The starting design was a 93-residue helical minibinder set against a DUF2325 domain-containing protein from Nitrospinota.

Target sequence: MSVAIIGGLDRLKRSYERECRNRGFDARVFSQRIPNMARRMDGVNRILIFTGTVAHPMVTEAVRVAKENNIPVDRCHSSSISALKRCLSGLI

Starting binder: SSEVEEKIKSKNLNFLDVASYLVSYFYEEEEGERYLEDYGLTKEEALEFVKNNWRPERKKELYDRYANEDEEEDDEDKEKFRKAFERLEREIQ

Predicted structure:
């Protein structure tokens, strides 16, 4: 199962990846702006948005991808590792 | 220079974006290089932009993104980011 993580703190990108991996998810972390993020989200099963630490254009693009592909979107207020753990537990 | 400023503005990037790509570059060169290349930027252009725009309020914004350690963060990751940030500060001085 592949999860796209939108936003968060870039310094925590590898921690996000490890937490997802520990729970059997393949993480694609978009913690910084990139061109054509949508093209890099092919095949993701879930989208998690860190609403407190995300650029608006990234949210807009992620929501569009979710609508076009019927991908569930979950929102997480905090982008701490503990917050991610709680949000991931809700996905299992 | 105004050429670098215009190039970065045309890509709709701000100070935090470019400075963060440089931190990524000093943390793991391949990853940071990819961010820069995706926007058609060289390391030299990014350094010039950050140096010309290095101000206390912008430094604070970058610090808030990278200086706030997470209790559950690996010690190795903490150390690598600390060194990457120090490297950035040296390169722009």

The binder's second and third helices lay along the target loop from Gln32 to Pro35, touching it with Asp17, Tyr21, Ser24, Tyr35, Asp38 and Tyr39. An acidic binder loop carrying Asp70, Glu72 and Glu73 reached the target helices around Arg11 and Ile81. All structures and outcomes here were computed, and no affinity was measured. Each mutant was built on and compared with the template, meaning the best design up to that point.

Glu73Asp shortened a binder loop residue that formed a salt bridge with target Arg11 and rested against target Leu12. Binding was predicted to go down. Asp73 kept the bridge but left target Leu12, as did binder Asp70, so the extra methylene of glutamate may have let it reach both partners.

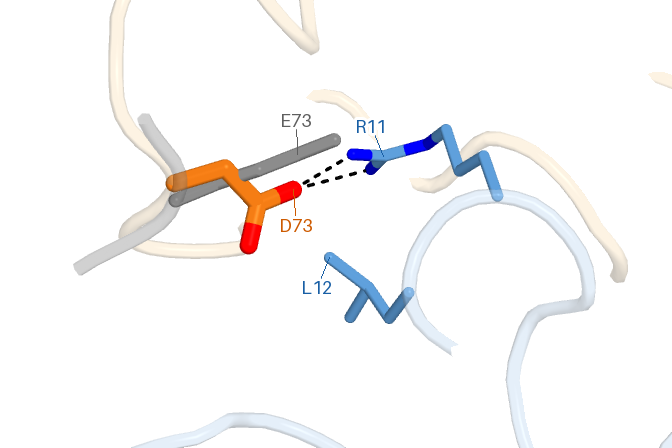
Glu73Asp near target Arg11 and Leu12, with the old side chain gray, the new one orange and target residues blue. Each close-up shows one of several predicted models, with close polar atoms joined by dashes; the text goes by what most predictions agree on, which may be fewer bonds.

Leu13Phe enlarged a binder loop residue that only grazed target Arg33. The mutant engaged the target less strongly than the template in the model. Phe13 settled against target Pro35, while contacts around target Asp10 were rearranged, including loss of its hydrogen bond with binder Ser24. The ring may have shifted the pose unfavorably.

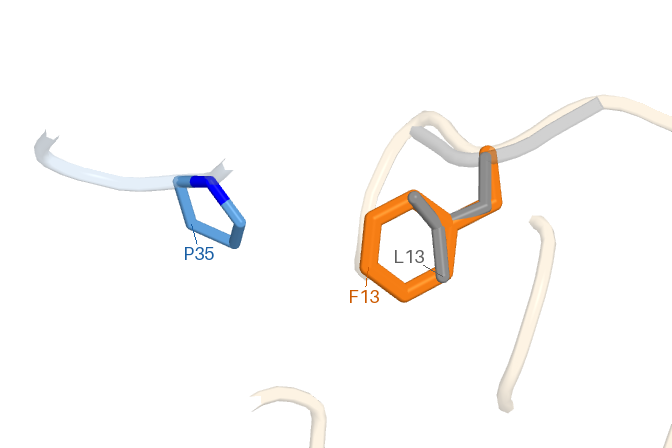
Leu13Phe beside target Pro35.

Glu73Arg reversed the charge of the binder residue that paired with target Arg11 and touched target Leu12. Predicted recognition was far poorer than the template's. No reliable pose emerged, plausibly because an attraction to the target's arginine had become a repulsion.

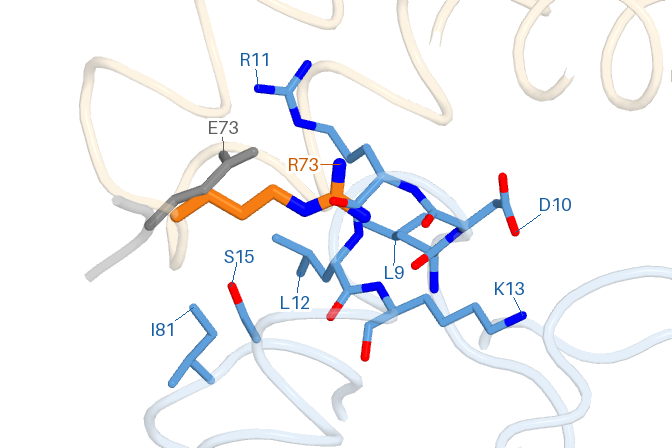
Glu73Arg laid onto the earlier pose, with target Leu9 through Lys13, Ser15 and Ile81.

Glu73Asp + Lys78Glu shortened that same partner of target Arg11 and Leu12, and reversed a charge in the binder's sixth helix that lightly brushed target Arg11. This mutant was flagged as probably looser than the template. Asp73 now touched target Leu12 without forming the salt bridge, and Glu78 stayed marginal. The added acid apparently could not make up for the shorter one.

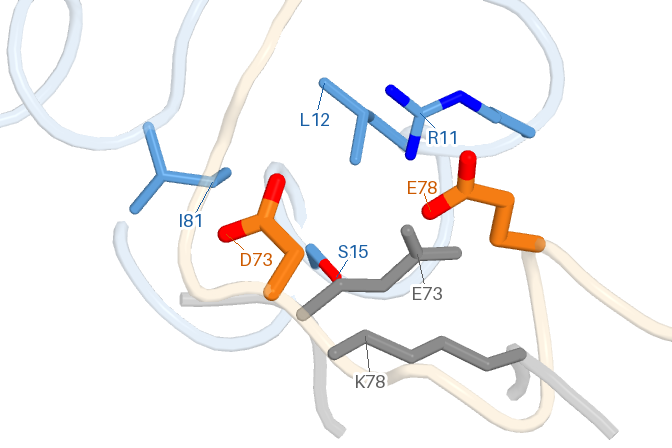
Glu73Asp + Lys78Glu with target Arg11, Leu12, Ser15 and Ile81.

Tyr21Thr + Lys78Asp changed the peripheral lysine near target Arg11 and removed a second-helix ring that lay against target Gln32 and hydrogen-bonded to the backbone of target Arg33. The pair presumably made the binder far inferior to the template. The complex could not be modelled with confidence. Threonine's lack of tyrosine's reach was the likelier cause, though neither mutation was tested alone.

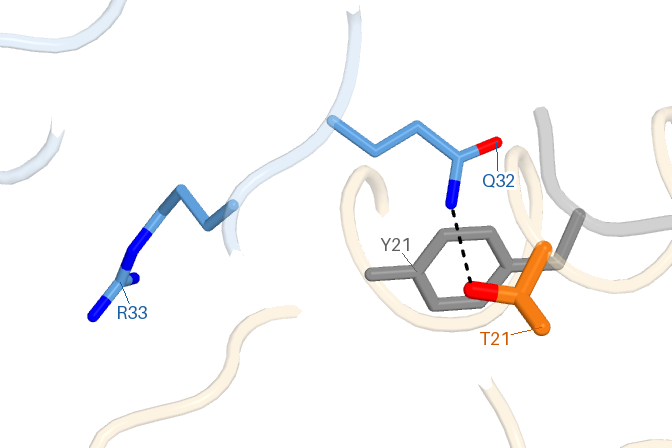
Tyr21Thr with target Gln32 and Arg33.

Ser24Thr added a methyl group in the binder's second helix, where serine hydrogen-bonded to target Asp10 and Gln32. Predicted binding went up, and the mutant became the template. Thr24 kept only the bond to target Gln32, which gained further bonds from binder Ser20 and Tyr35. Binder Arg65 paired with target Asp10, and binder Glu31 no longer crowded that like charge. The branched side chain may have settled the helix into a better position.

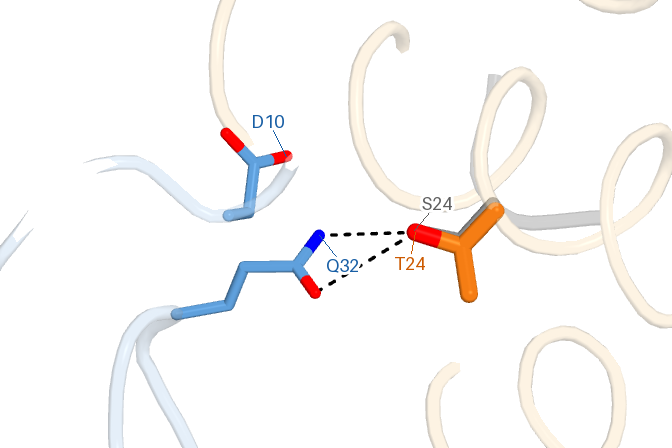
Ser24Thr with target Asp10 and Gln32.

Glu28Gln + Tyr66His neutralized a binder loop residue that paired with target Arg14, and replaced a fifth-helix tyrosine that lay against target Asp10 and Arg11 and hydrogen-bonded to the former. The mutant was computed to engage the target far more strongly than the template, and both mutations were carried forward. Gln28 had no lasting contact, while His66 made a backbone hydrogen bond to target Arg11. Binder Tyr27 moved from target Arg14 to Arg11, and binder Tyr35 bonded to target Asp10. The interface seemed to have reseated, but neither mutation could be credited alone.

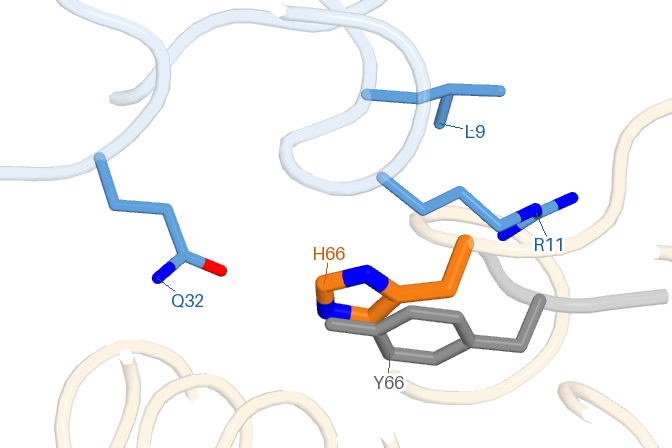
Tyr66His with target Leu9, Arg11 and Gln32.

Tyr35Val replaced a third-helix residue that hydrogen-bonded to target Asp10, Lys13 and Ser31 and nestled against target Asp10, Gln32 and Ile34. Modelled recognition was far poorer than the template's. No dependable pose was found. Valine has neither the ring nor the hydroxyl, and probably could not span these two stretches of the target.

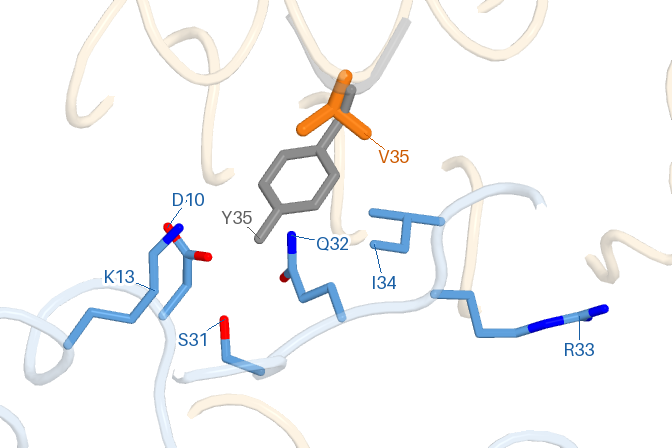
Tyr35Val laid onto the earlier pose, with target Asp10, Lys13 and Ser31 through Ile34.

Ser20Thr added a methyl group to a second-helix residue that made only glancing contact with target Gln32. It was flagged as probably much looser than the template. Thr20 pressed against target Gln32, binder Tyr35 stopped packing on target Asp10, and binder Glu72 came near the like-charged target Glu19. The substitution that suited position 24 may have lacked room here.

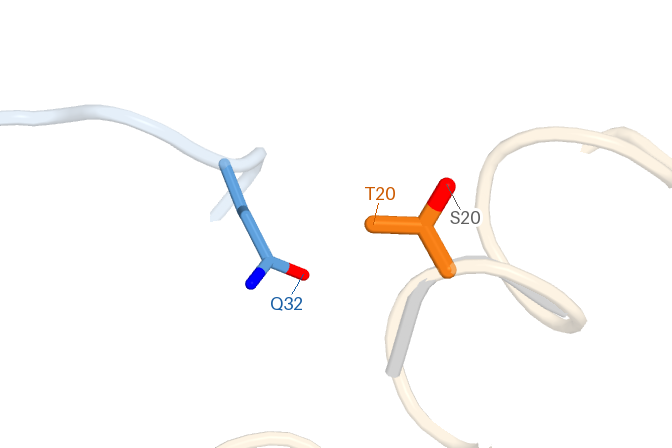
Ser20Thr beside target Gln32.

Asp17Tyr + Asp38Leu removed two binder acids, the first salt-bridged to target Arg33 and the second resting on target Pro35. The pair presumably left the binder far inferior to the template. Tyr17 lay against target Arg33 and Ala55, and Leu38 against target Ile34 and Pro35. The extra packing apparently did not repay the loss of the salt bridge and of hydrogen bonds from binder Tyr35, Tyr39 and Arg65, though the two mutations' effects could not be separated.

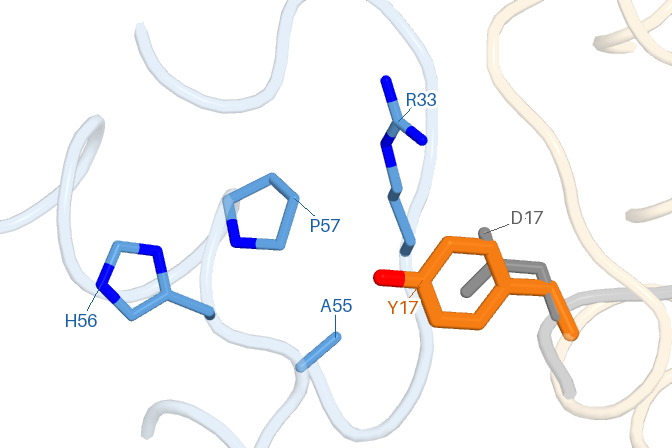
Asp17Tyr with target Arg33, Ala55, His56 and Pro57.

Glu31Ser replaced a third-helix acid that formed a salt bridge with target Lys13. Predicted binding stayed about flat, and the template was kept. Ser31 merely brushed target Asp10. The bridge was perhaps worth little, or its loss was offset by removing a negative charge near that aspartate.

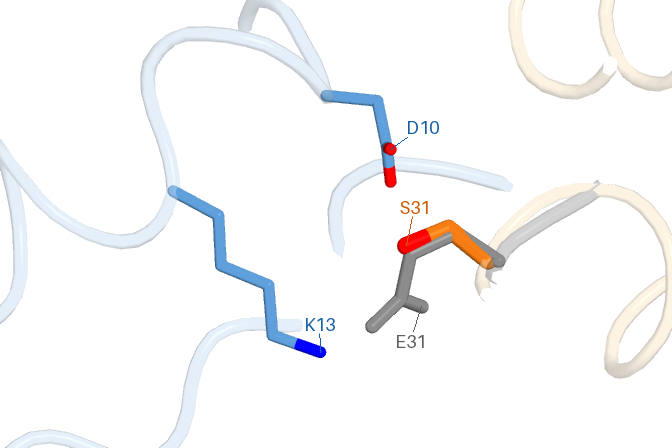
Glu31Ser with target Asp10 and Lys13.

Asn68Glu lengthened and charged a binder loop residue that leaned on target Leu9. The mutant was expected to engage the target less strongly than the template. Glu68 kept that contact and added hydrogen bonds to target Arg11, Ser78 and Ser79, while binder Glu31 lost its bridge to target Lys13. The contacts did not explain the decline, although partly burying a carboxylate can be costly.

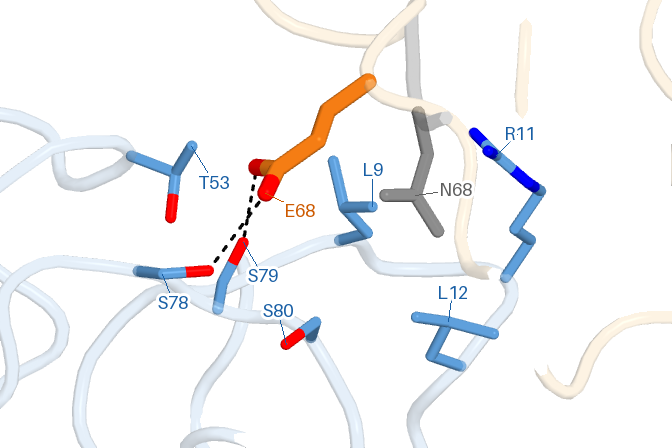
Asn68Glu with target Leu9, Arg11, Leu12, Thr53 and Ser78 through Ser80.

Phe81Arg put a positive charge in the binder's sixth helix, where the ring had lain against target Arg11. Predicted recognition was far poorer than the template's. Arg81 still touched target Arg11, now like charge against like, and binder His66 lost its bond to that residue. Repulsion probably compounded the loss of an aromatic face suited to arginine.

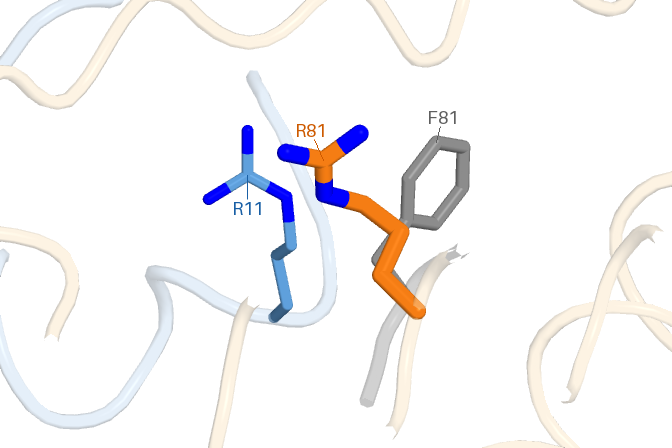
Phe81Arg beside target Arg11.

Tyr21Trp + Tyr35Trp enlarged both binder tyrosines around target Gln32, the first bonded to the backbone of target Arg33 and the second to target Asp10, Lys13 and Ser31. The mutant was flagged as probably much looser than the template. It yielded no trustworthy pose. Tryptophan is bulkier and lacks the hydroxyl, so aromatic character alone seemed insufficient at one or both sites.

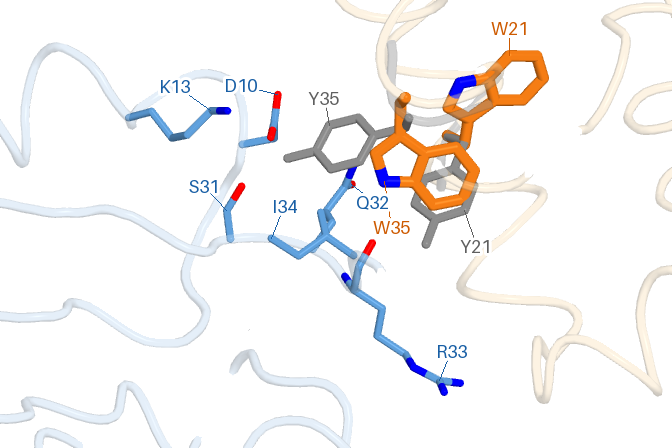
Tyr21Trp + Tyr35Trp laid onto the earlier pose, with target Asp10, Lys13 and Ser31 through Ile34.

Phe81Leu exchanged the binder ring against target Arg11 for an aliphatic side chain. This presumably made the binder far inferior to the template. Leu81 hardly reached the arginine, and binder Tyr35 and Arg65 lost hydrogen bonds. Since a neutral replacement also fared badly, the ring itself probably mattered, perhaps through a cation–π interaction.

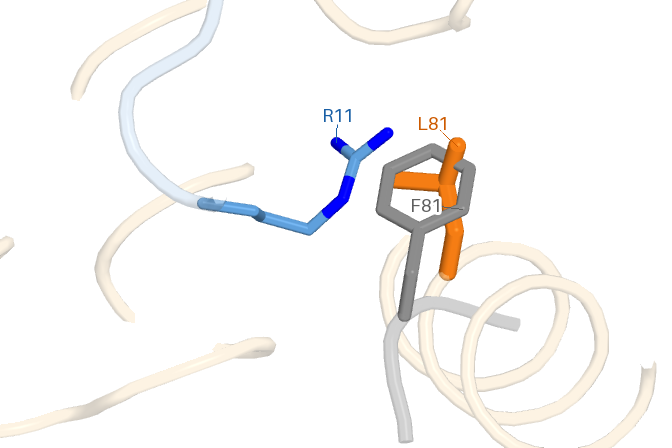
Phe81Leu beside target Arg11.

Arg65Thr + Asn68Glu changed the binder's contact with target Leu9 and shortened a fifth-helix arginine that lay on target Thr53 and hydrogen-bonded to the backbone of target Gly8, Ser31 and Thr53. Binding was predicted to go down sharply. Thr65 only skimmed target Leu9 and Thr53, while Glu68 bonded to target Arg11 and Ser78 through Ser80. Asn68Glu alone had cost less, suggesting that the arginine's backbone bonds mattered.

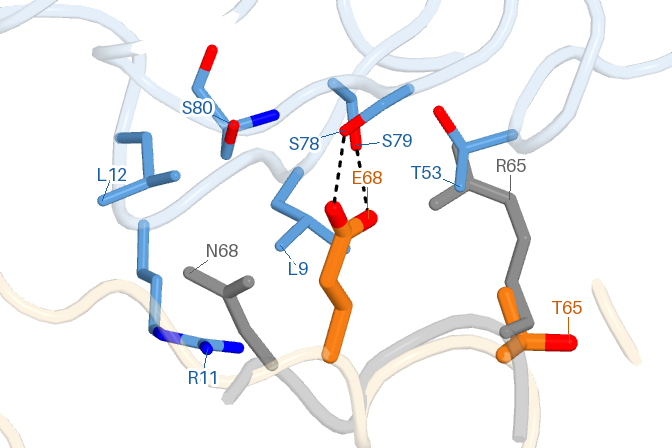
Arg65Thr + Asn68Glu with target Leu9, Arg11, Leu12, Thr53 and Ser78 through Ser80.

Asp38Glu + Glu73Gln lengthened the binder acid on target Pro35 and neutralized the one paired with target Arg11. In the model, the mutant engaged the target far less strongly than the template. Glu38 gained a salt bridge to target Arg40, but Gln73 offered target Arg11 only a hydrogen bond, and binder Arg65 lost much of its hold. This fitted a preference for glutamate at position 73, although Asp38Glu may have contributed.

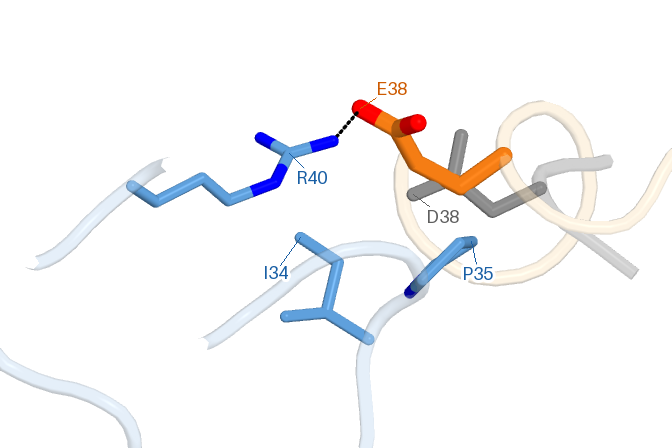
Asp38Glu with target Ile34, Pro35 and Arg40.

Asp70Tyr placed a ring in the binder's acidic loop, where aspartate touched target Ser80 and hydrogen-bonded to the backbone of target Ile81. Computed recognition was far poorer than the template's. Tyr70 spread over target Leu9, Leu12, Ser79 and Ser80, but the original backbone bond disappeared, as did binder Glu72's bridge to target Lys85. Aspartate had probably capped the start of that target helix, a role tyrosine suits poorly.

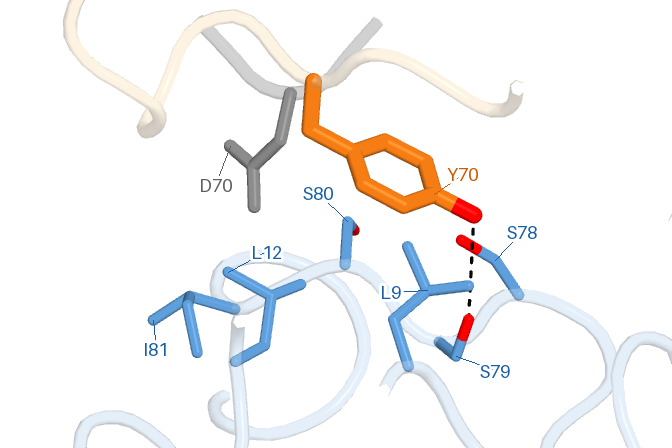
Asp70Tyr with target Leu9, Leu12 and Ser78 through Ile81.

The best design overall was Ser24Thr + Glu28Gln + Tyr66His, which had a confidently modelled interface and was predicted to bind far better than the start.

Final binder: SSEVEEKIKSKNLNFLDVASYLVTYFYQEEEGERYLEDYGLTKEEALEFVKNNWRPERKKELYDRHANEDEEEDDEDKEKFRKAFERLEREIQ

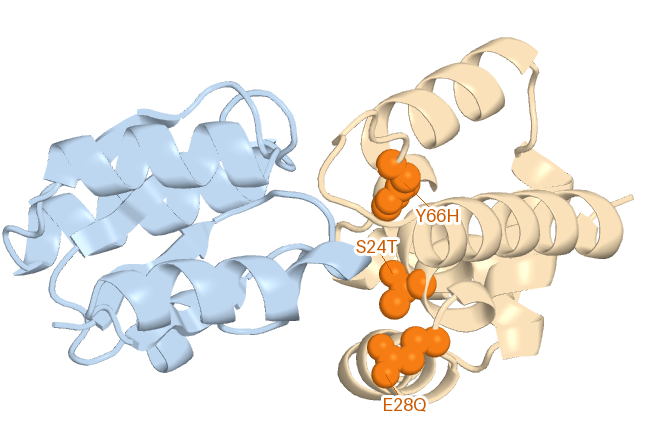
The final complex, with the target pale blue, the binder pale orange and side chains differing from the start as orange spheres.

Along the target's Ser31 to Pro35 loop, the predictions favored binder tyrosines that both packed and hydrogen-bonded, most clearly at position 35, probably at 21, and with Tyr39 present but untested. Near target Gln32 they favored threonine at binder position 24 and the smaller serine at 20. Binder Asp17 supplied an acid for target Arg33, and binder Arg65 supplied the reach to bond with the target backbone, though both were changed only alongside other mutations.

Around target Arg11, the predictions favored a full-length glutamate at binder position 73 and an aromatic ring at 81, along with the combination of Gln28 and His66. They preferred asparagine to glutamate at binder position 68, and aspartate to tyrosine at 70, beside the target's Ile81 helix. The salt bridges to target Lys13 and Arg14 looked dispensable. They disfavored positive charge facing target Arg11, shrinking or enlarging the central tyrosines, and trading well-placed polar bonds for bulk, since extra contacts often accompanied weaker predicted binding.